Engineer: The binder covers a lysine- and arginine-rich surface of ComK from Abyssicoccus albus, made of helices, loops and a short stretch of strand.

The target sequence is MNYPFSPTSMYLMTNRDIQYKTKIVDVMNTEHYTEQSPYELLNQMLLILGTNIDCRKNQLKTYHDIHKFHPIVIDGMSREAYFPVKYYSRRNYDYINAKYFFGAKPYKDGTIITFNNDASLIVEAPYRFVLKQYEQTLRLIEYEYKVFEHRAIYQVNLNDPTKL

The starting 91-residue minibinder is SDSLFGSKLSLEEMLAIIEEQKDALGGMTLESFVEFYKEDIKDGNPDADDEKLLKAMEGMSAEDQLKEIRVHIPDPDEFEYYLLMYKREQQ

Here is the predicted structure of the unmutated complex.
């Protein structure tokens, strides 16, 4: 049985194998292979949460003017959010979980990413692009906190007798 | 916020960066870059906005096409990534 995509997943790598489309590496450095693409894994997790990738993409385009390389927030409270780096085509991204991202540094035309567990991953995306993706993902997490906070404040104000 | 409205590369900046890449990429031109970007859109899974962009660019000069593309490559780091993808495609 393939290990399911979980909150302990560090990154999703597109695999060119016809049968196993994704390699998932978790915080124990255990490799898991699945027949689902990274897109399908993320979308199924979002479906459990009552949304999907298309809704997330439309939100990013409409409210944040982000049209490419869409970071996908899974759970802003736990900082579980995946940012893409392109590997082969726009649909076949590798995804890095910002929750476990520790740092990055340049390596040739690409980047070495280090994770909180001291694991390393070489990606083909340029260093400044990887940093931009990570920073953008953190801002989206913060935006979700602010939206949630605003709605909670609004609920308190609706209970105010002076507004009835 | 990283809104495109406040963070976009100017057209002049994009043209200068493309010109700077000429020697590094073995003769990249404005025309070859624009055609590469359009091919990348077509090779992917274009959404309705992508198809609208491709249609709007029909018959335009390369510089006018870059003006349209500029909306979709909002910052220097994304633009640099497209330049690197161009380099890899030329190999």
């Amino acid at each position: 049985m393939n290990y399911p995509f979980s909150p302990t997943s560090m990154y999703l790598m597109t695999n060119r194998d016809i049968q196993y489309k994704t390699k998932i590496v978790d915080v124990m450095n255990t490799e898991h292979y699945t027949e689902q693409s990274p897109y399908e894994l993320l979308n199924q997790m979002l479906l459990i949460l009552g949304t999907n990738i298309d809704c997330r993409k439309n939100q990013l385009k409409t409210y944040h003017d982000i049209h490419k390389f869409h970071p996908i927030v899974i759970d802003g409270m736990s900082r579980e959010a995946y940012f893409p780096v392109k590997y082969y085509s726009r649909r076949n991204y590798d995804y890095i979980n910002a929750k476990y991202f520790f740092g990055a540094k340049p390596y040739k035309d690409g980047t070495i990413i280090t994770f909180n567990n001291d694991a390393s991953l070489i990606v083909e995306a340029p260093y400044r692009f990887v940093l931009k993706q990570y920073e953008q993902t953190l801002r989206l997490i913060e935006y979700e906190y602010k939206v949630f906070e605003h709605r909670a404040i609004y609920q308190v104000n609706l209970n105010d007798p002076t507004k009835l | 916020s990283d809104s495109l409205f406040g963070s976009k590369l100017s057209l002049e900046e994009m043209l200068a960066i493309i010109e700077e890449q000429k020697d590094a990429l073995g003769g990249m031109t404005l025309e070859s870059f624009v055609e590469f970007y359009k091919e990348d859109i077509k090779d992917g899974n274009p959404d309705a906005d992508d198809e609208k962009l491709l249609k709007a660019m029909e018959g335009m000069s390369a510089e006018d096409q870059l003006k349209e593309i500029r909306v979709h490559i909002p910052d220097p780091d994304e633009f640099e990534y497209y330049l690197l993808m161009y380099k890899r495609e030329q190999q």

Analyst: Its fifth helix lies against the target's Phe69, Pro126 and Phe129, with acidic binder residues meeting basic target side chains nearby. All structures and binding effects here are computed predictions, not laboratory measurements.

Engineer: The first step is L4Y, at a binder loop leucine with no lasting target contact. What happens?

Analyst: The replacement is predicted to be harmless. Tyrosine reaches target Arg139, but brings no overall gain, so the starting design remains the baseline.

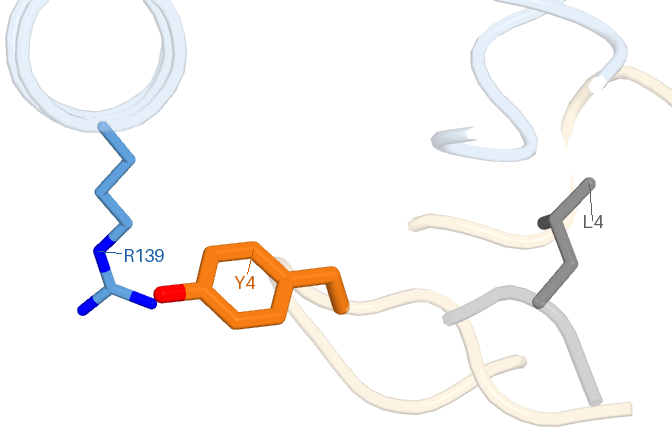
L4Y beside target Arg139, with the old side chain gray, the new one orange and target residues blue. Dashes in these pictures mark polar contacts in a single prediction; only those that persist from model to model count as bonds in the text.

Engineer: And K42R? Lys42, in the binder's second helix, has no stable partner on the target.

Analyst: The modelled interface is essentially unchanged, and the baseline stays. Arginine finds no partner either and keeps the same charge.

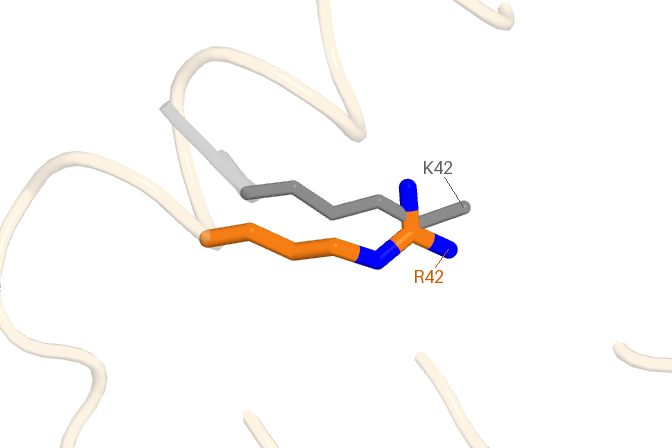
K42R, with no target residue close enough to draw.

Engineer: What about N45D, where a binder loop asparagine grazes target Arg91?

Analyst: The modelled interface improves, and Asp45 joins the baseline. It makes no persistent contact, though binder Arg88 gains packing and a hydrogen bond with target Glu124. Negative charge may suit this basic surface, but direct contacts don't explain the gain.

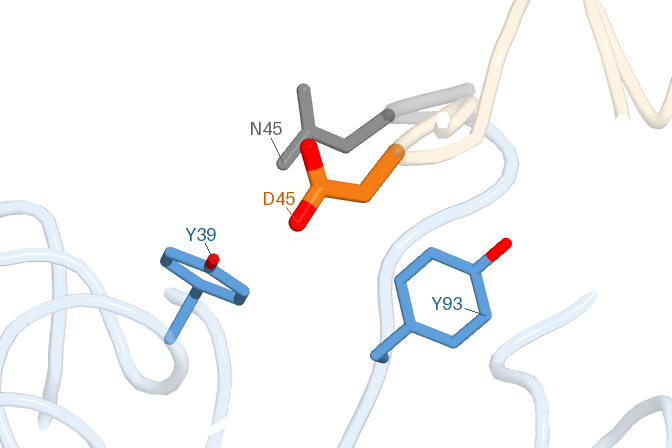
N45D with target Tyr39 and Tyr93.

Engineer: Binder Asp75, in a loop, rests against target Lys132. How does D75N fare?

Analyst: It is predicted to be harmful. Asparagine still touches Lys132, but probably misses the attraction between opposite charges. Asp75 stays.

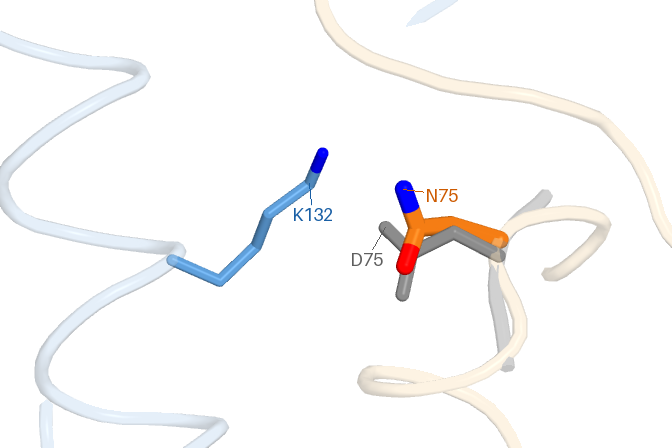
D75N with target Lys132.

Engineer: Then D45L, replacing the binder aspartate that has no fixed partner?

Analyst: The modelled interface deteriorates, so Asp45 is kept. Leucine meets target Tyr39 and its backbone bonds to target Lys57, but the binder shifts position. Those contacts apparently don't compensate for the lost charge.

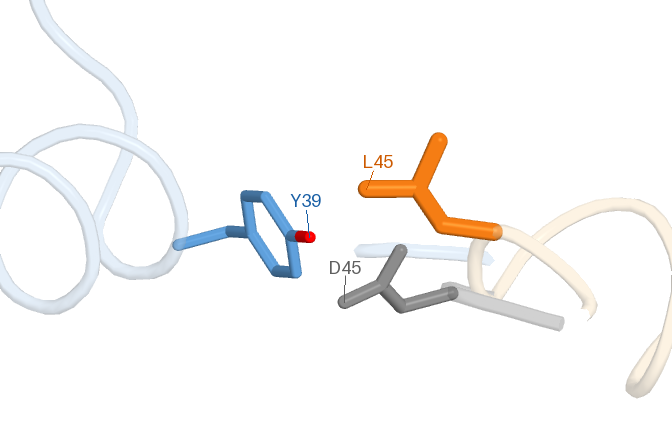
D45L with target Tyr39.

Engineer: In this baseline, binder Leu4 leans on target Arg139. What does L4Q do?

Analyst: The prediction is harmful, and leucine stays. Glutamine loses that contact, and binder Lys8 loses its salt bridge to target Asp65. A less polar side chain, whether leucine or tyrosine, may settle this loop better.

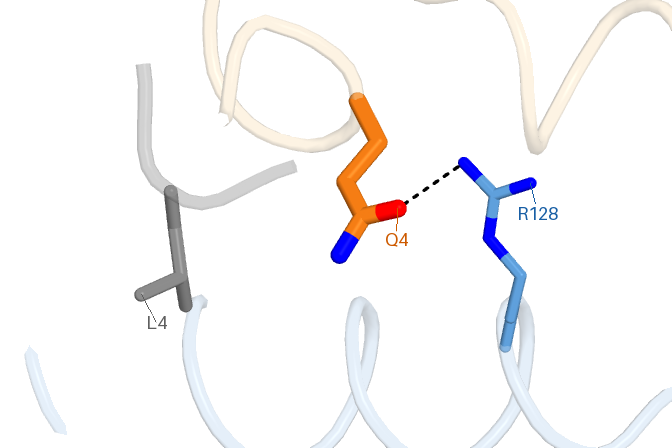
L4Q with target Arg128.

Engineer: Next is D77Y/L84W, in the binder's fifth helix. Asp77 touches target Arg128 and Lys132, forming a salt bridge with the arginine; Leu84 touches target Asp109 and Pro126.

Analyst: The modelled interface improves greatly, and both enter the baseline. Tyr77 lies against the same basic residues without the bridge. Trp84 spreads across target Asp109, Glu124, Ala125 and Pro126, hydrogen-bonding to the Asp109 backbone. Broad aromatic faces plausibly cover this surface better, though this step cannot divide the credit.

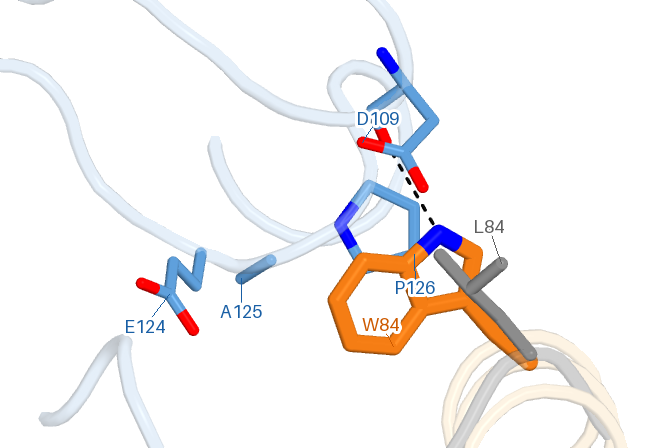
L84W with target Asp109, Glu124, Ala125 and Pro126.

Engineer: On that helix, Glu78 contacts target Phe69 and Phe129 and forms a salt bridge with target Lys132. What about E78M?

Analyst: Here the modelled interface deteriorates, and Glu78 is retained. Methionine touches target Lys68 and Phe69 but gives up Phe129 and Lys132, while binder Leu4 and Phe5 lose contacts. The missing bridge may contribute.

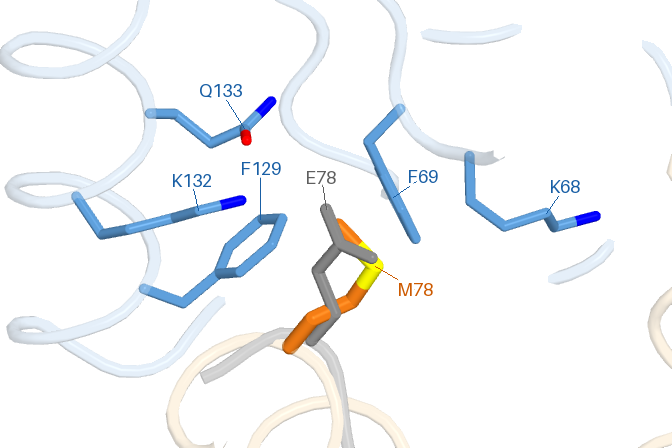
E78M with target Lys68, Phe69, Phe129, Lys132 and Gln133.

Engineer: How about D47E, where a binder loop aspartate only brushes target Arg91?

Analyst: That is predicted to be helpful and is carried forward. Glu47 forms salt bridges with target Lys57 and Arg91 and lies against target Arg90, which gains backbone hydrogen bonds from binder Ile41 and Asp43. The extra methylene likely brings the charge within reach.

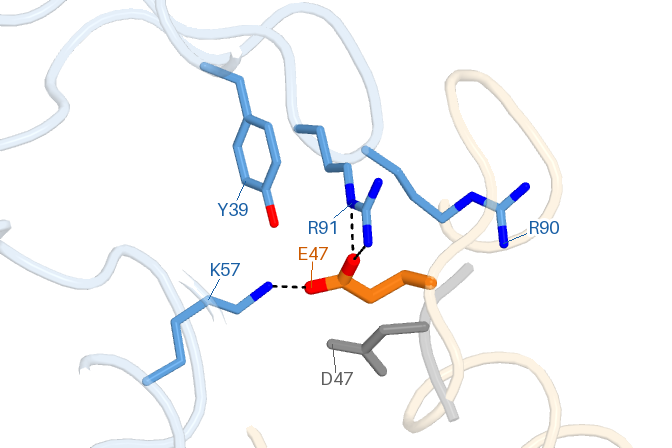
D47E with target Tyr39, Lys57, Arg90 and Arg91.

Engineer: Tyr82, in the binder's fifth helix, sits against target Lys68 and Phe69. What follows from Y82K?

Analyst: The modelled interface deteriorates sharply, so tyrosine stays. Lysine hardly reaches Phe69, probably sacrificing ring packing while adding positive charge near Lys68.

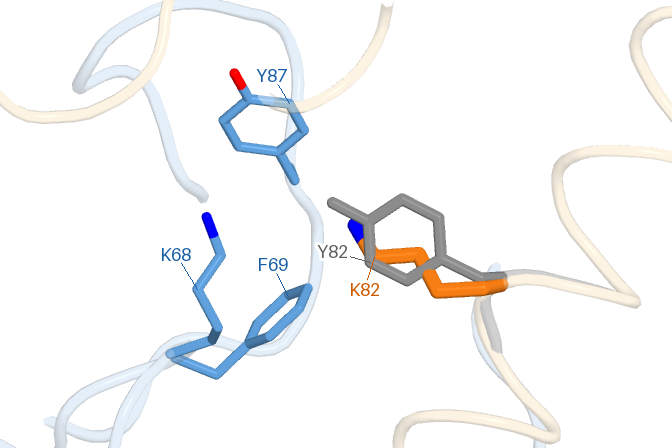
Y82K with target Lys68, Phe69 and Tyr87.

Engineer: Consider Y77D/E78M. Binder Tyr77 covers target Arg128 and Lys132, while binder Glu78 bridges to Lys132 and touches target Phe69 and Phe129.

Analyst: Together they are predicted to be very harmful, and neither is kept. Asp77 regains its Arg128 bridge, and Met78 touches both phenylalanines but not Lys132. The restored bridge apparently cannot offset the combined losses.

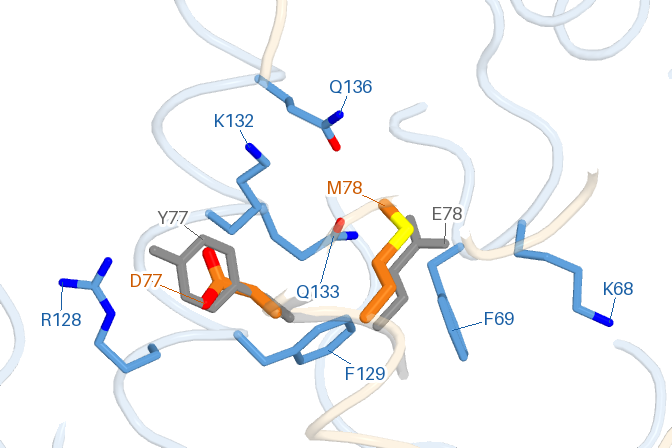
Y77D/E78M with target Lys68, Phe69, Arg128, Phe129, Lys132, Gln133 and Gln136.

Engineer: Binder Asp43, in a loop, touches target Ser89 and hydrogen-bonds through its backbone to target Arg90. What does D43E do?

Analyst: The modelled interface deteriorates, leaving Asp43 in place. Glutamate holds no contact, and binder Ile41, Gly44 and Asp45 also lose backbone bonds to Arg90. The shorter side chain may support the loop's shape.

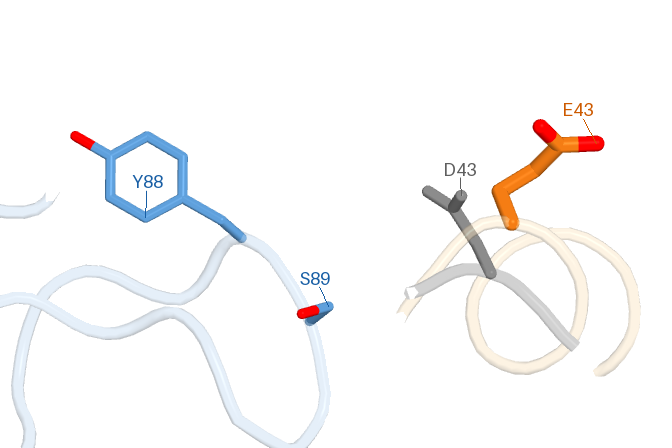
D43E with target Tyr88 and Ser89.

Engineer: What of E78M alone on the present baseline, where binder Glu78 still meets target Phe69, Phe129 and Lys132?

Analyst: This time it is predicted to be harmless, and the baseline is unchanged. Methionine keeps only Phe69, and the contacts don't explain the tolerance. That suggests losing binder Tyr77 mattered in the double replacement.

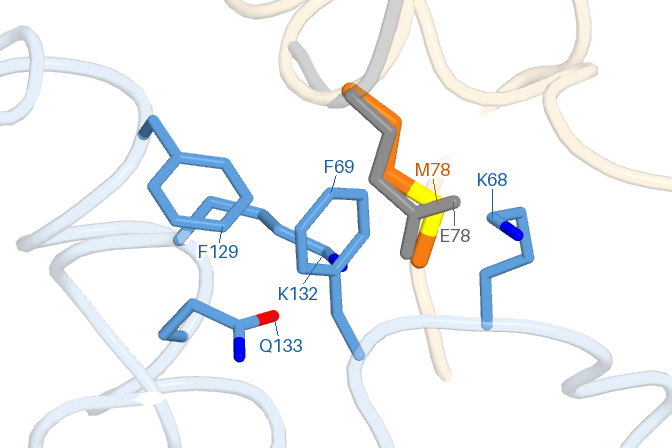
E78M with target Lys68, Phe69, Phe129, Lys132 and Gln133.

Engineer: Now I41W/Y81E. Ile41, in the binder's second helix, bonds through its backbone to target Arg90. Tyr81, in the fifth, contacts target Phe69, Tyr87, Ala125, Pro126 and Phe129, and hydrogen-bonds to the target backbone at Val85, Tyr87 and Glu124.

Analyst: The modelled interface deteriorates severely, and both are dropped. No reliable bound arrangement emerges, so new contacts cannot be read. Putting a charge into Tyr81's largely nonpolar niche is a plausible cause, but the tryptophan could also be responsible.

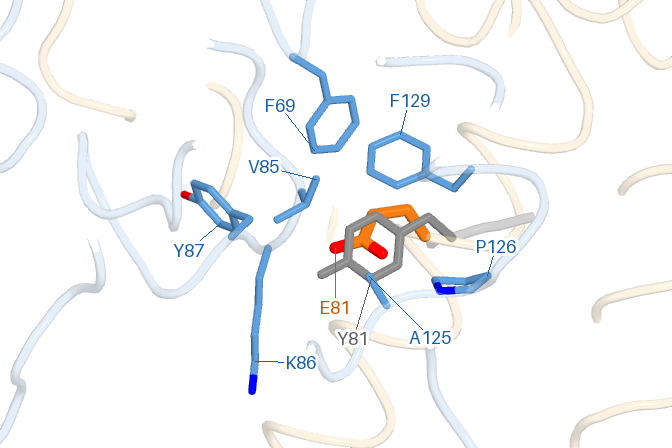
Y81E with target Phe69, Val85, Lys86, Tyr87, Ala125, Pro126 and Phe129.

Engineer: And Y82L, at the binder tyrosine lying on target Lys68 and Phe69?

Analyst: It is predicted to be strongly harmful, so Tyr82 remains. Leucine merely skims Lys68 and loses Phe69. Since lysine also fares badly, the ring's size and shape probably matter more than hydrophobicity alone.

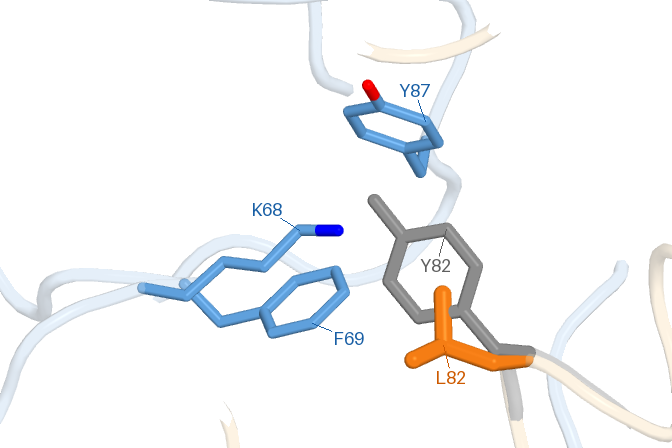
Y82L with target Lys68, Phe69 and Tyr87.

Engineer: Binder Asp75 now both touches target Lys132 and forms a salt bridge with it. What about D75A?

Analyst: The modelled interface deteriorates markedly, and the baseline holds. Alanine loses contact, the binder moves, and its Ile41 and Asp43 lose bonds to target Arg90. Removing both charge and reach likely costs an anchor.

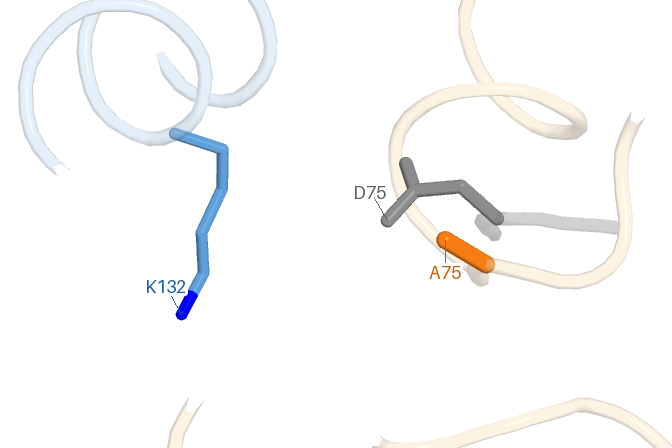
D75A with target Lys132.

Engineer: How does D45N/E78M fare? Binder Asp45 now touches target Arg91 and makes backbone bonds to target Arg90; binder Glu78 contacts target Phe69, Phe129 and Lys132.

Analyst: The pair is predicted to be harmful and is set aside. Asn45 keeps Arg91 and part of the Arg90 bonding; Met78 touches target Lys68 and Phe69. As E78M alone is neutral on this baseline, losing Asp45's charge is the likelier cause.

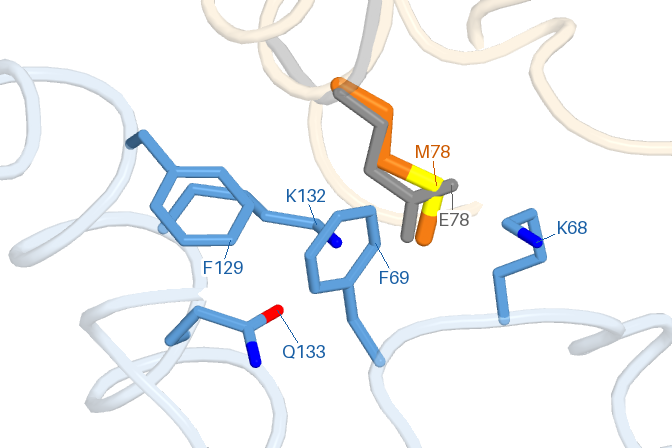
E78M with target Lys68, Phe69, Phe129, Lys132 and Gln133.

Engineer: And D75N on this baseline, with binder Asp75 bridged to target Lys132?

Analyst: Again the modelled interface deteriorates, and aspartate stays. Asparagine keeps the contact but not the salt bridge, and binder Ile41 and Asp43 lose their bonds to target Arg90. With a similar shape faring worse, charge appears to be what counts.

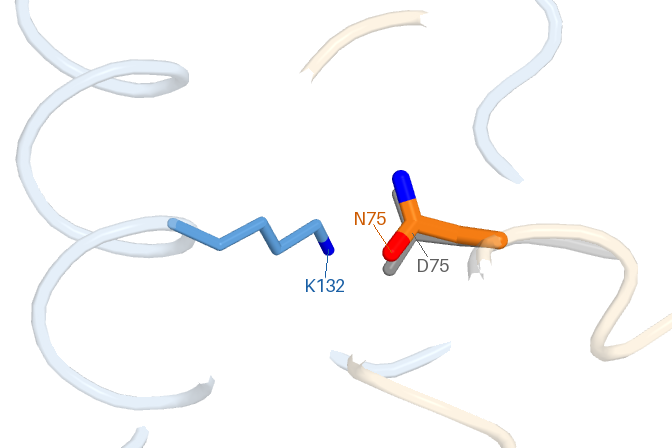
D75N with target Lys132.

Engineer: Which design comes out best overall?

Analyst: The one carrying N45D/D47E/D77Y/L84W, whose modelled interface is confidently placed and greatly improved over the start.

Its sequence is SDSLFGSKLSLEEMLAIIEEQKDALGGMTLESFVEFYKEDIKDGDPEADDEKLLKAMEGMSAEDQLKEIRVHIPDPYEFEYYLWMYKREQQ

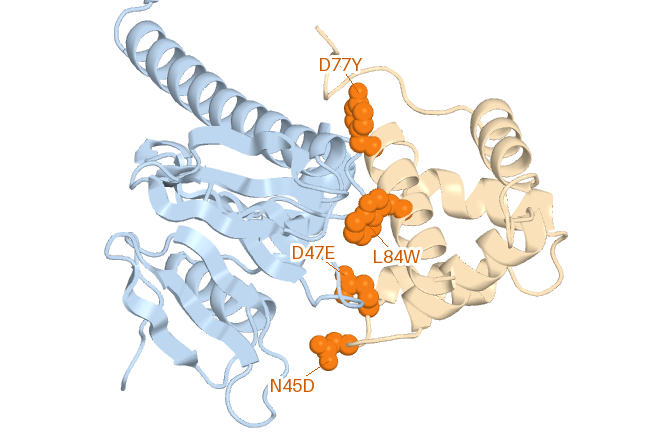
The final complex, with the target pale blue, the binder pale orange and side chains that differ from the start as orange spheres.

Engineer: So what does this target want from a binder?

Analyst: The predictions favor an aromatic helix face flanked by acidic loops. Binder Tyr81 and Tyr82 pack around target Phe69, Tyr77 covers target Arg128 and Lys132, and Trp84 lies over target Pro126, although Tyr81 and Trp84 are never changed alone.

They also favor well-placed negative charge: binder Asp75 at target Lys132, Glu47 reaching target Lys57 and Arg91, and Asp43 and Asp45 in the loop whose backbone holds target Arg90. Binder Glu78 is the safer choice, though methionine is sometimes tolerated, and position 4 accepts leucine or tyrosine better than glutamine.

On the binder, avoid neutralizing Asp45 or Asp75, lengthening Asp43, or trading the Tyr82 ring for lysine or leucine.